Biochemist: Which surface of the target, a single-stranded DNA-binding protein from Microbacterium, does this nanobody cover? Both chains are numbered sequentially, without antibody numbering.

Target: MSDIITVTGNVAGPPEFKITAGGLAVANFRLGSAQRRLDRSTGTWVDDGTNWYNVSAFRGLAEHIAASVTKGEPLVVTGRLRLRAWESGGKKGVSIDIDADTVGHDLRWGTSTYTKQSTAQGAASASETTPAVAQDAWAAPGAEDAATPTLPSETPF

Starting nanobody: QVQLVESGGGLVQAGGSLRLSCAASGATSGLRSMTWFRQAPGKEREFVAAVFFYINFTTYLPSVKGRFTISRDNAKNTVYLQMSSLKPEDTAVYYCGGLTSRGYDDDDEKMYWGQGTQVTVSS

A model of the two together, with the target as the first chain:
């Protein structure tokens, strides 16, 4: 069982991208999630450090991250959490690694433009409507008669 | 099912230029990207540059960015690597790799390799 986490933060540097000798696309970046807490003695919010996450993404997601994300951009990341103990130079710590399932821009801080991607082999034929006229599960028998088989939604999305 | 043939390697003085070519043949309609790798003696293959066909995106190893340019000629199923300001540390066998898949969420990706072409940069 994997621990699932969702975090928001800013990208610390341009994502590192490579394709392994086996052909696997990999993108890596660090995500800084600035923390604040209420200082009860002053009633003001103060900085409480930054949680740093090492984010890895693979395959098509990695390619899209490399093409879309630059240093400083605000992101939301959902994925599988791993904690990794380390020791180096007399110091100890825990690295927080996320294998990303989903990455998006955090629109609380700006706007974005979306481009849908497909390959020539993966493109669906425009001549097909939904493979079955998928009616709502709650379509009543009279509603079925009233519901034309015109299923104008292929979901546009 | 995809064959890749590299050409254009050779011996060049430091600061010089070379243009590598990678010609793809066979079942090329499934190609999603083409990538240049290099392998120096005693080292693992290292990613150099890639072009992604359907997202119209190119990317580079940081140490070659600004010196190398990857480009594509769809009419000939050929990808080029224009190398300039070459350094002795660029000496390696350069390989072309081609990645096929049916889509971006397809676990059935396959990487095809060319034979390699030697680039030697003398000081």
């Amino acid at each position: 069982m994997s621990d699932i986490i969702t975090v928001t933060g800013n990208v610390a540097g341009p994502p590192e991208f490579k394709i392994t000798a086996g052909g696997l696309a990999v993108a890596n970046f660090r995500l800084g999630s600035a923390q604040r807490r209420l200082d009860r003695s002053t009633g003001t919010w103060v900085d409480d450090g930054t949680n740093w996450y090492n984010v890895s993404a693979f395959r098509g997601l990695a390619e899209h991250i490399a093409a879309s994300v630059t240093k400083g951009e605000p992101l939301v990341v959902t994925g599988r959490l791993r904690l990794r103990a380390w020791e180096s130079g007399g110091k100890k710590g825990v690295s927080i690694d996320i294998d990303a399932d989903t990455v998006g821009h955090d629109l609380r801080w700006g706007t974005s433009t979306y481009t849908k991607q497909s390959t020539a082999q993966g493109a669906a034929s425009a001549s097909e409507t939904t493979p079955a006229v998928a009616q709502d599960a709650w379509a009543a028998p009279g509603a079925e008669d009233a519901a034309t088989p015109t299923l104008p939604s292929e979901t546009p999305f | 099912q995809v064959q890749l043939v590299e050409s254009g390697g050779g011996l060049v003085q430091a600061g010089g230029s070379l243009r590598l070519s990678c010609a793809a043949s066979g079942a090329t309609s499934g190609l999603r990207s083409m990538t240049w790798f290099r392998q120096a003696p005693g080292k693992e293959r290292e990613f150099v540059a890639a072009v992604f066909f359907y997202i119209n995106f190119t990317t580079y190893l940081p140490s070659v960015k600004g010196r190398f340019t990857i480009s594509r000629d769809n009419a000939k199923n050929t990808v080029y690597l224009q190398m300039s300001s070459l350094k002795p540390e660029d000496t390696a066998v350069y390989y072309c790799g081609g990645l096929t898949s049916r889509g971006y969420d397809d676990d059935d990706e396959k990487m095809y390799w060319g034979q390699g072409t030697q680039v030697t940069v003398s000081s």

Structural biologist: It covers the target's strand at F17 to T20, the helix around E63 and H64, and loop residues including R59 and Q117. All structures and binding outcomes here are computational estimates, not measurements.

Biochemist: The first round makes two nanobody mutations, G30→N in CDR1 and S101→T in CDR3. Would that outcompete the starting design?

Structural biologist: No, it is predicted to lose badly. G30 has no stable contact and S101 only grazes the target's Q121, yet the variant cannot be placed reliably. Those contacts don't explain the loss.

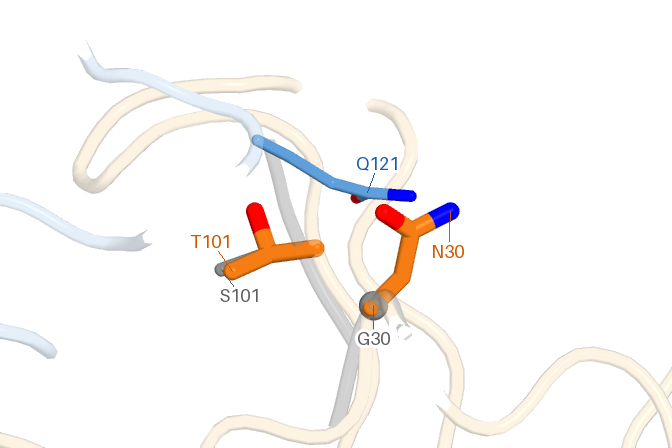
G30→N and S101→T overlaid on the starting pose near Q121, with old side chains gray, new ones orange and target residues blue. Throughout, dashed lines are the polar contacts of just the one model drawn; only those that persist from model to model count as bonds in the text.

Biochemist: Would S29→D in CDR1 hurt the grip?

Structural biologist: No, predicted binding holds steady. Serine brushes the target's Q121 and aspartate brushes A120, so the position seems peripheral. The starting design remains the current lead.

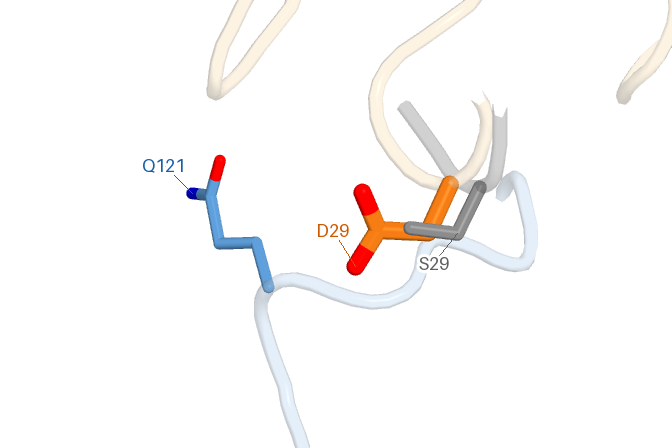
S29→D beside the target's Q121.

Biochemist: Is F52→Y in CDR2, with M111→F in CDR3, the better binder?

Structural biologist: No, it is predicted far worse. F52 rests against the target's F17, I19 and E63, and M111 against G23. The variant has no dependable pose. Either the added hydroxyl or the new ring might crowd the interface.

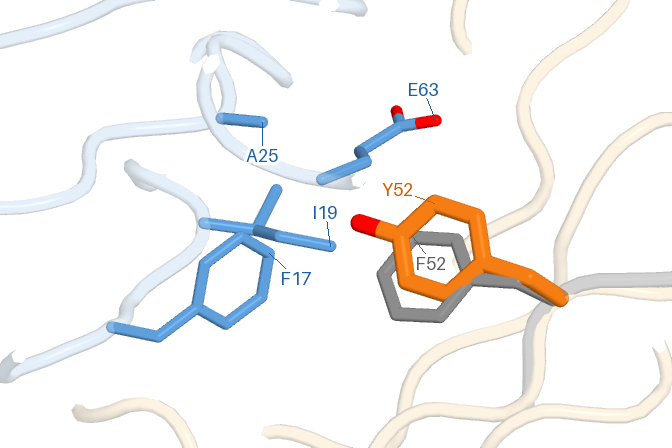
F52→Y overlaid on the starting pose, with the target's F17, I19, A25 and E63.

Biochemist: Would Y54→N in CDR2 outcompete the current lead?

Structural biologist: No, it would plausibly lose. The tyrosine lies against the target's T119 and A120, and with asparagine the binding pose becomes uncertain. A short amide probably cannot replace the ring's broad surface.

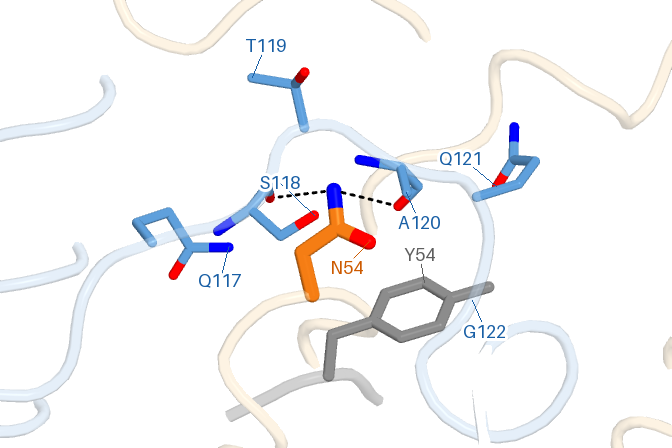
Y54→N beside the target's Q117 to G122.

Biochemist: Would R32→M in CDR1 plus Y104→T in CDR3 loosen the hold?

Structural biologist: Yes, predicted binding weakens sharply. R32 forms a salt bridge with the target's E63, while Y104 leans on G60, H64 and Q117. Without that charge and ring, no convincing pose emerges, though either loss could be responsible.

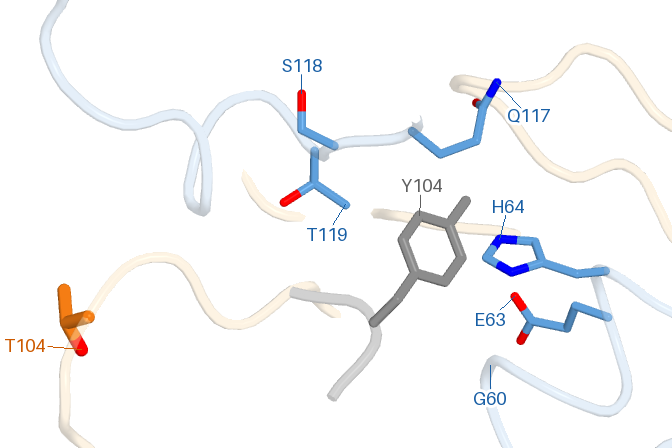
Y104→T overlaid on the starting pose, near the target's G60, E63, H64 and Q117.

Biochemist: Does F52→V, with R102→S in CDR3, make a better binder?

Structural biologist: Yes, it is predicted better, and becomes the current lead. Valine keeps the target's F17 and E63 but gives up I19. Position 102 only skims the target, at T119 and Q121 before and T119 now. The pose shifts: the nanobody's T35 and F37 lose I19, while Y54 leaves A120 and hydrogen-bonds to E63 and H64. A smaller residue at 52 may permit that reseating, but neither mutation appears alone.

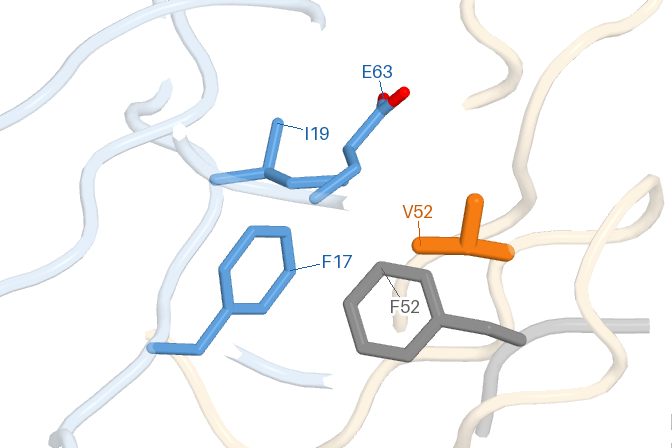
F52→V with the target's F17, I19 and E63.

Biochemist: Would adding G30→N and Y104→F outcompete that design?

Structural biologist: Yes, plausibly it would, and both carry forward. Position 30 still makes no lasting contact. F104 keeps tyrosine's backbone hydrogen bond to the target's G60 and its packing against H64 and Q117, adding packing with G60, S118 and T119. Dropping the hydroxyl may let the ring settle closer, although N30 could contribute indirectly. Evidently N30, part of the first round's losing pair, is tolerable here.

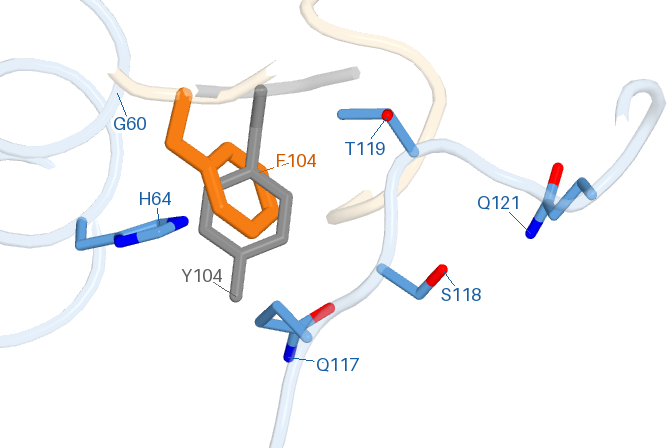
Y104→F among the target's G60, H64, Q117, S118 and T119.

Biochemist: Would T59→A in the nanobody's CDR2 hurt its grip?

Structural biologist: No, it is predicted to improve it, so A59 joins the current lead. Both residues touch the target's F17, so the contacts don't explain the gain. Perhaps a methyl suits that aromatic ring better than a branched, polar side chain.

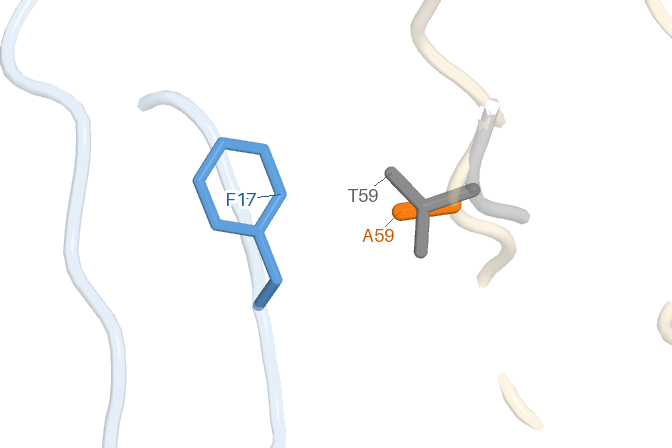
T59→A against the target's F17.

Biochemist: Is E109→V in CDR3 the better binder?

Structural biologist: No, it is predicted comparable, and E109 stays. Glutamate packs and forms a salt bridge with the target's R59, whereas valine just grazes G23. The nanobody also loses D106's hydrogen bond to R59, F104's packing on G60 and M111's on G23. These contacts apparently contribute little overall, perhaps because water competes for the polar ones.

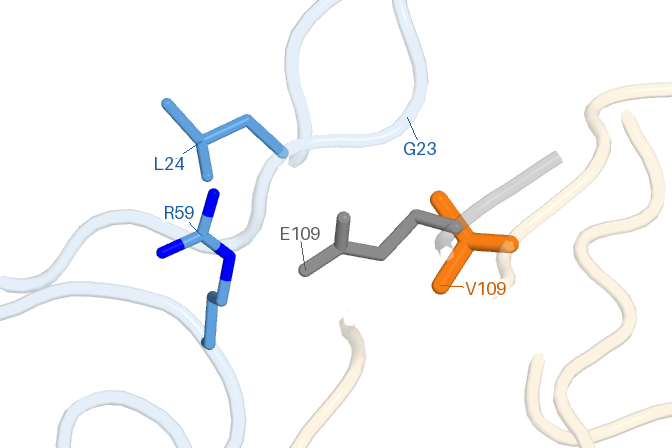
E109→V near the target's G23, L24 and R59.

Biochemist: Would Y54→S outcompete the current lead?

Structural biologist: No, it is expected to lose. Y54 now hydrogen-bonds to the target's E63 and H64 and packs against both and Q117. Serine only brushes Q117 and A123, and the nanobody's F104 loses S118. Taken with asparagine, this suggests that polarity is insufficient without tyrosine's reach and ring.

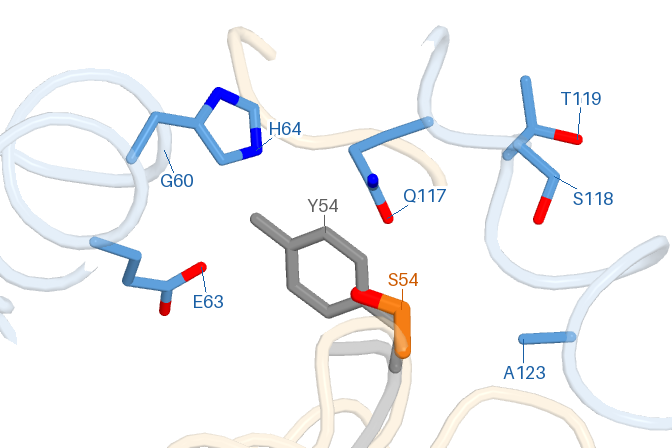
Y54→S near the target's E63, H64, Q117 and A123.

Biochemist: Would S29→Y weaken the hold?

Structural biologist: No, modelled binding is about the same, so serine stays. Its glancing contact with the target's Q121 disappears, and tyrosine finds no steady partner. As with aspartate, the position seems indifferent.

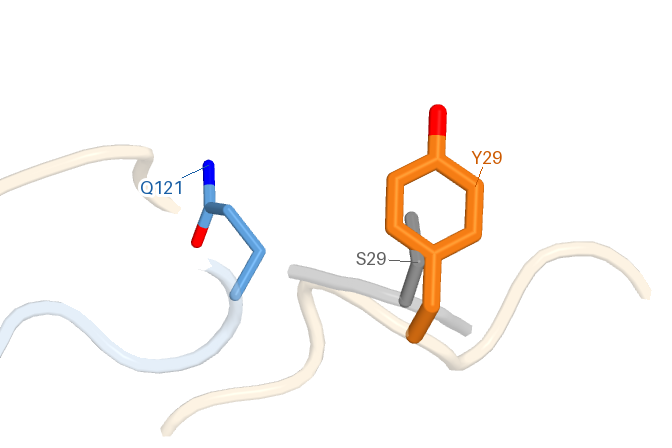
S29→Y near the target's Q121.

Biochemist: Does I55→Y in CDR2 give a better binder?

Structural biologist: No, it is predicted far worse. Isoleucine sits against the target's E63 and Q117. Tyrosine hydrogen-bonds to H64 and Q117 and packs against H64 and A67, and the nanobody's D106 gains packing with R59. But V52 loses E63, and Y54 loses its hydrogen bonds to E63 and H64. The larger ring seems to win its contacts by displacing more valuable ones.

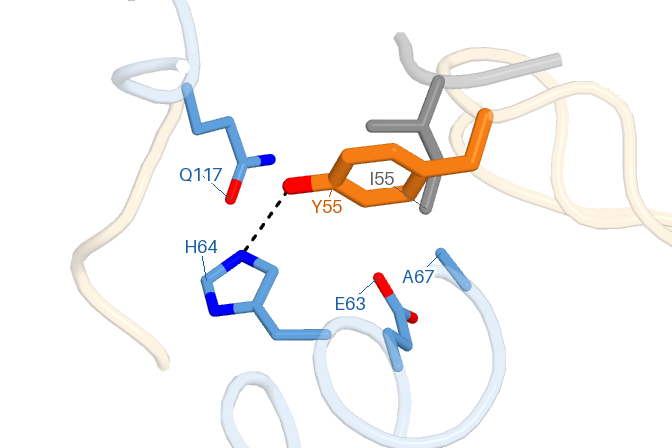
I55→Y with the target's E63, H64, A67 and Q117.

Biochemist: Would T100→F in CDR3 outcompete the current lead?

Structural biologist: Plausibly not; they look evenly matched, and threonine stays. Neither residue keeps contact with the target, so the added hydrophobic surface presumably has nothing to bury against.

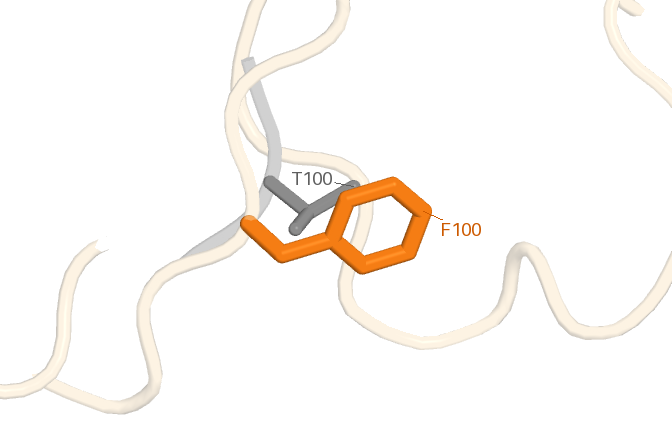
T100→F, with no target residue close enough to draw.

Biochemist: Would V52→K hurt the grip?

Structural biologist: Yes, the predicted loss is large. Valine nestles against the target's F17 and E63, and lysine leaves no reliable pose. Although the acidic E63 is close, a long, charged side chain probably fits poorly beside F17.

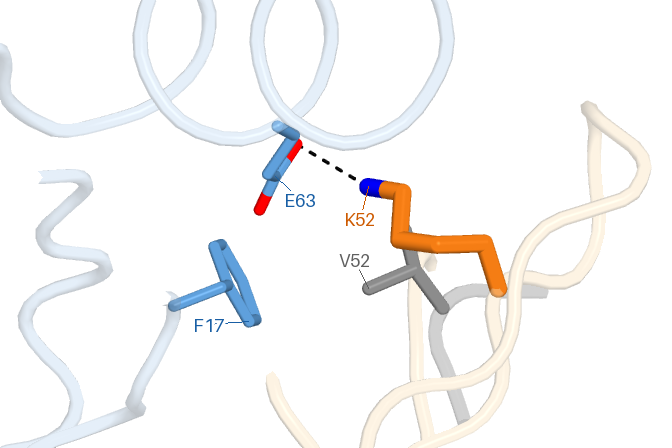
V52→K beside the target's F17 and E63.

Biochemist: Is L99→R with E109→V, both in CDR3, the better binder?

Structural biologist: No, it is predicted comparable, so neither is kept. Leucine touches the target's G23. Arginine retains that, hydrogen-bonds to G23's backbone, reaches I19 and forms a salt bridge with E63. V109 trades the R59 salt bridge for packing against G23. The nanobody's D106 swaps its hydrogen bond to R59 for packing, and M111 gains G22. Since E109→V alone is also neutral, arginine seems to add little, perhaps because burying its charge offsets the new contacts.

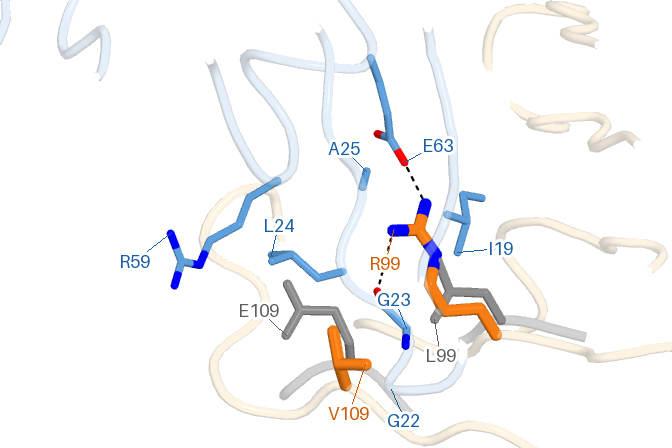
L99→R and E109→V near the target's I19, G23, R59 and E63.

Biochemist: Which design comes out best overall?

Structural biologist: The one carrying G30→N, F52→V, T59→A, R102→S and Y104→F. It is predicted to bind far better than the start, with a confidently modelled interface.

Its sequence: QVQLVESGGGLVQAGGSLRLSCAASGATSNLRSMTWFRQAPGKEREFVAAVVFYINFTAYLPSVKGRFTISRDNAKNTVYLQMSSLKPEDTAVYYCGGLTSSGFDDDDEKMYWGQGTQVTVSS

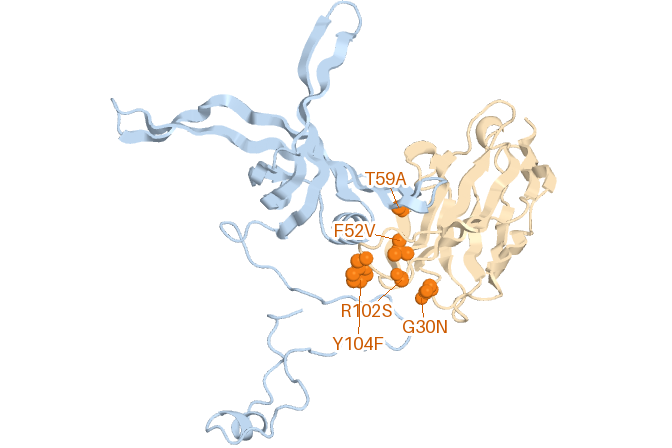
The final complex, with the target pale blue, the nanobody pale orange and the side chains that differ from the start as orange spheres.

Biochemist: So what does this target want from a binder?

Structural biologist: The predictions favor compact, nonpolar side chains at nanobody positions 52 and 59, against the target's F17, with F57 alongside. At the target's E63 and H64, they favor tyrosine at 54 for hydrogen bonding, isoleucine beside it at 55, and R32 paired with E63. Phenylalanine at 104 spans G60, H64 and Q117 to T119. The evidence for 32, 104 and valine at 52 comes from paired mutations. The framework's F37, F47 and W113 cover the target's K18 to A21, though no round varies them.

The predictions argue against lysine at 52, short polar residues at 54 and a bulky tyrosine at 55. Mutations at 29, 100 and 109 change little, and an extra salt bridge or hydrogen bond need not improve predicted binding, especially if it disturbs Y54.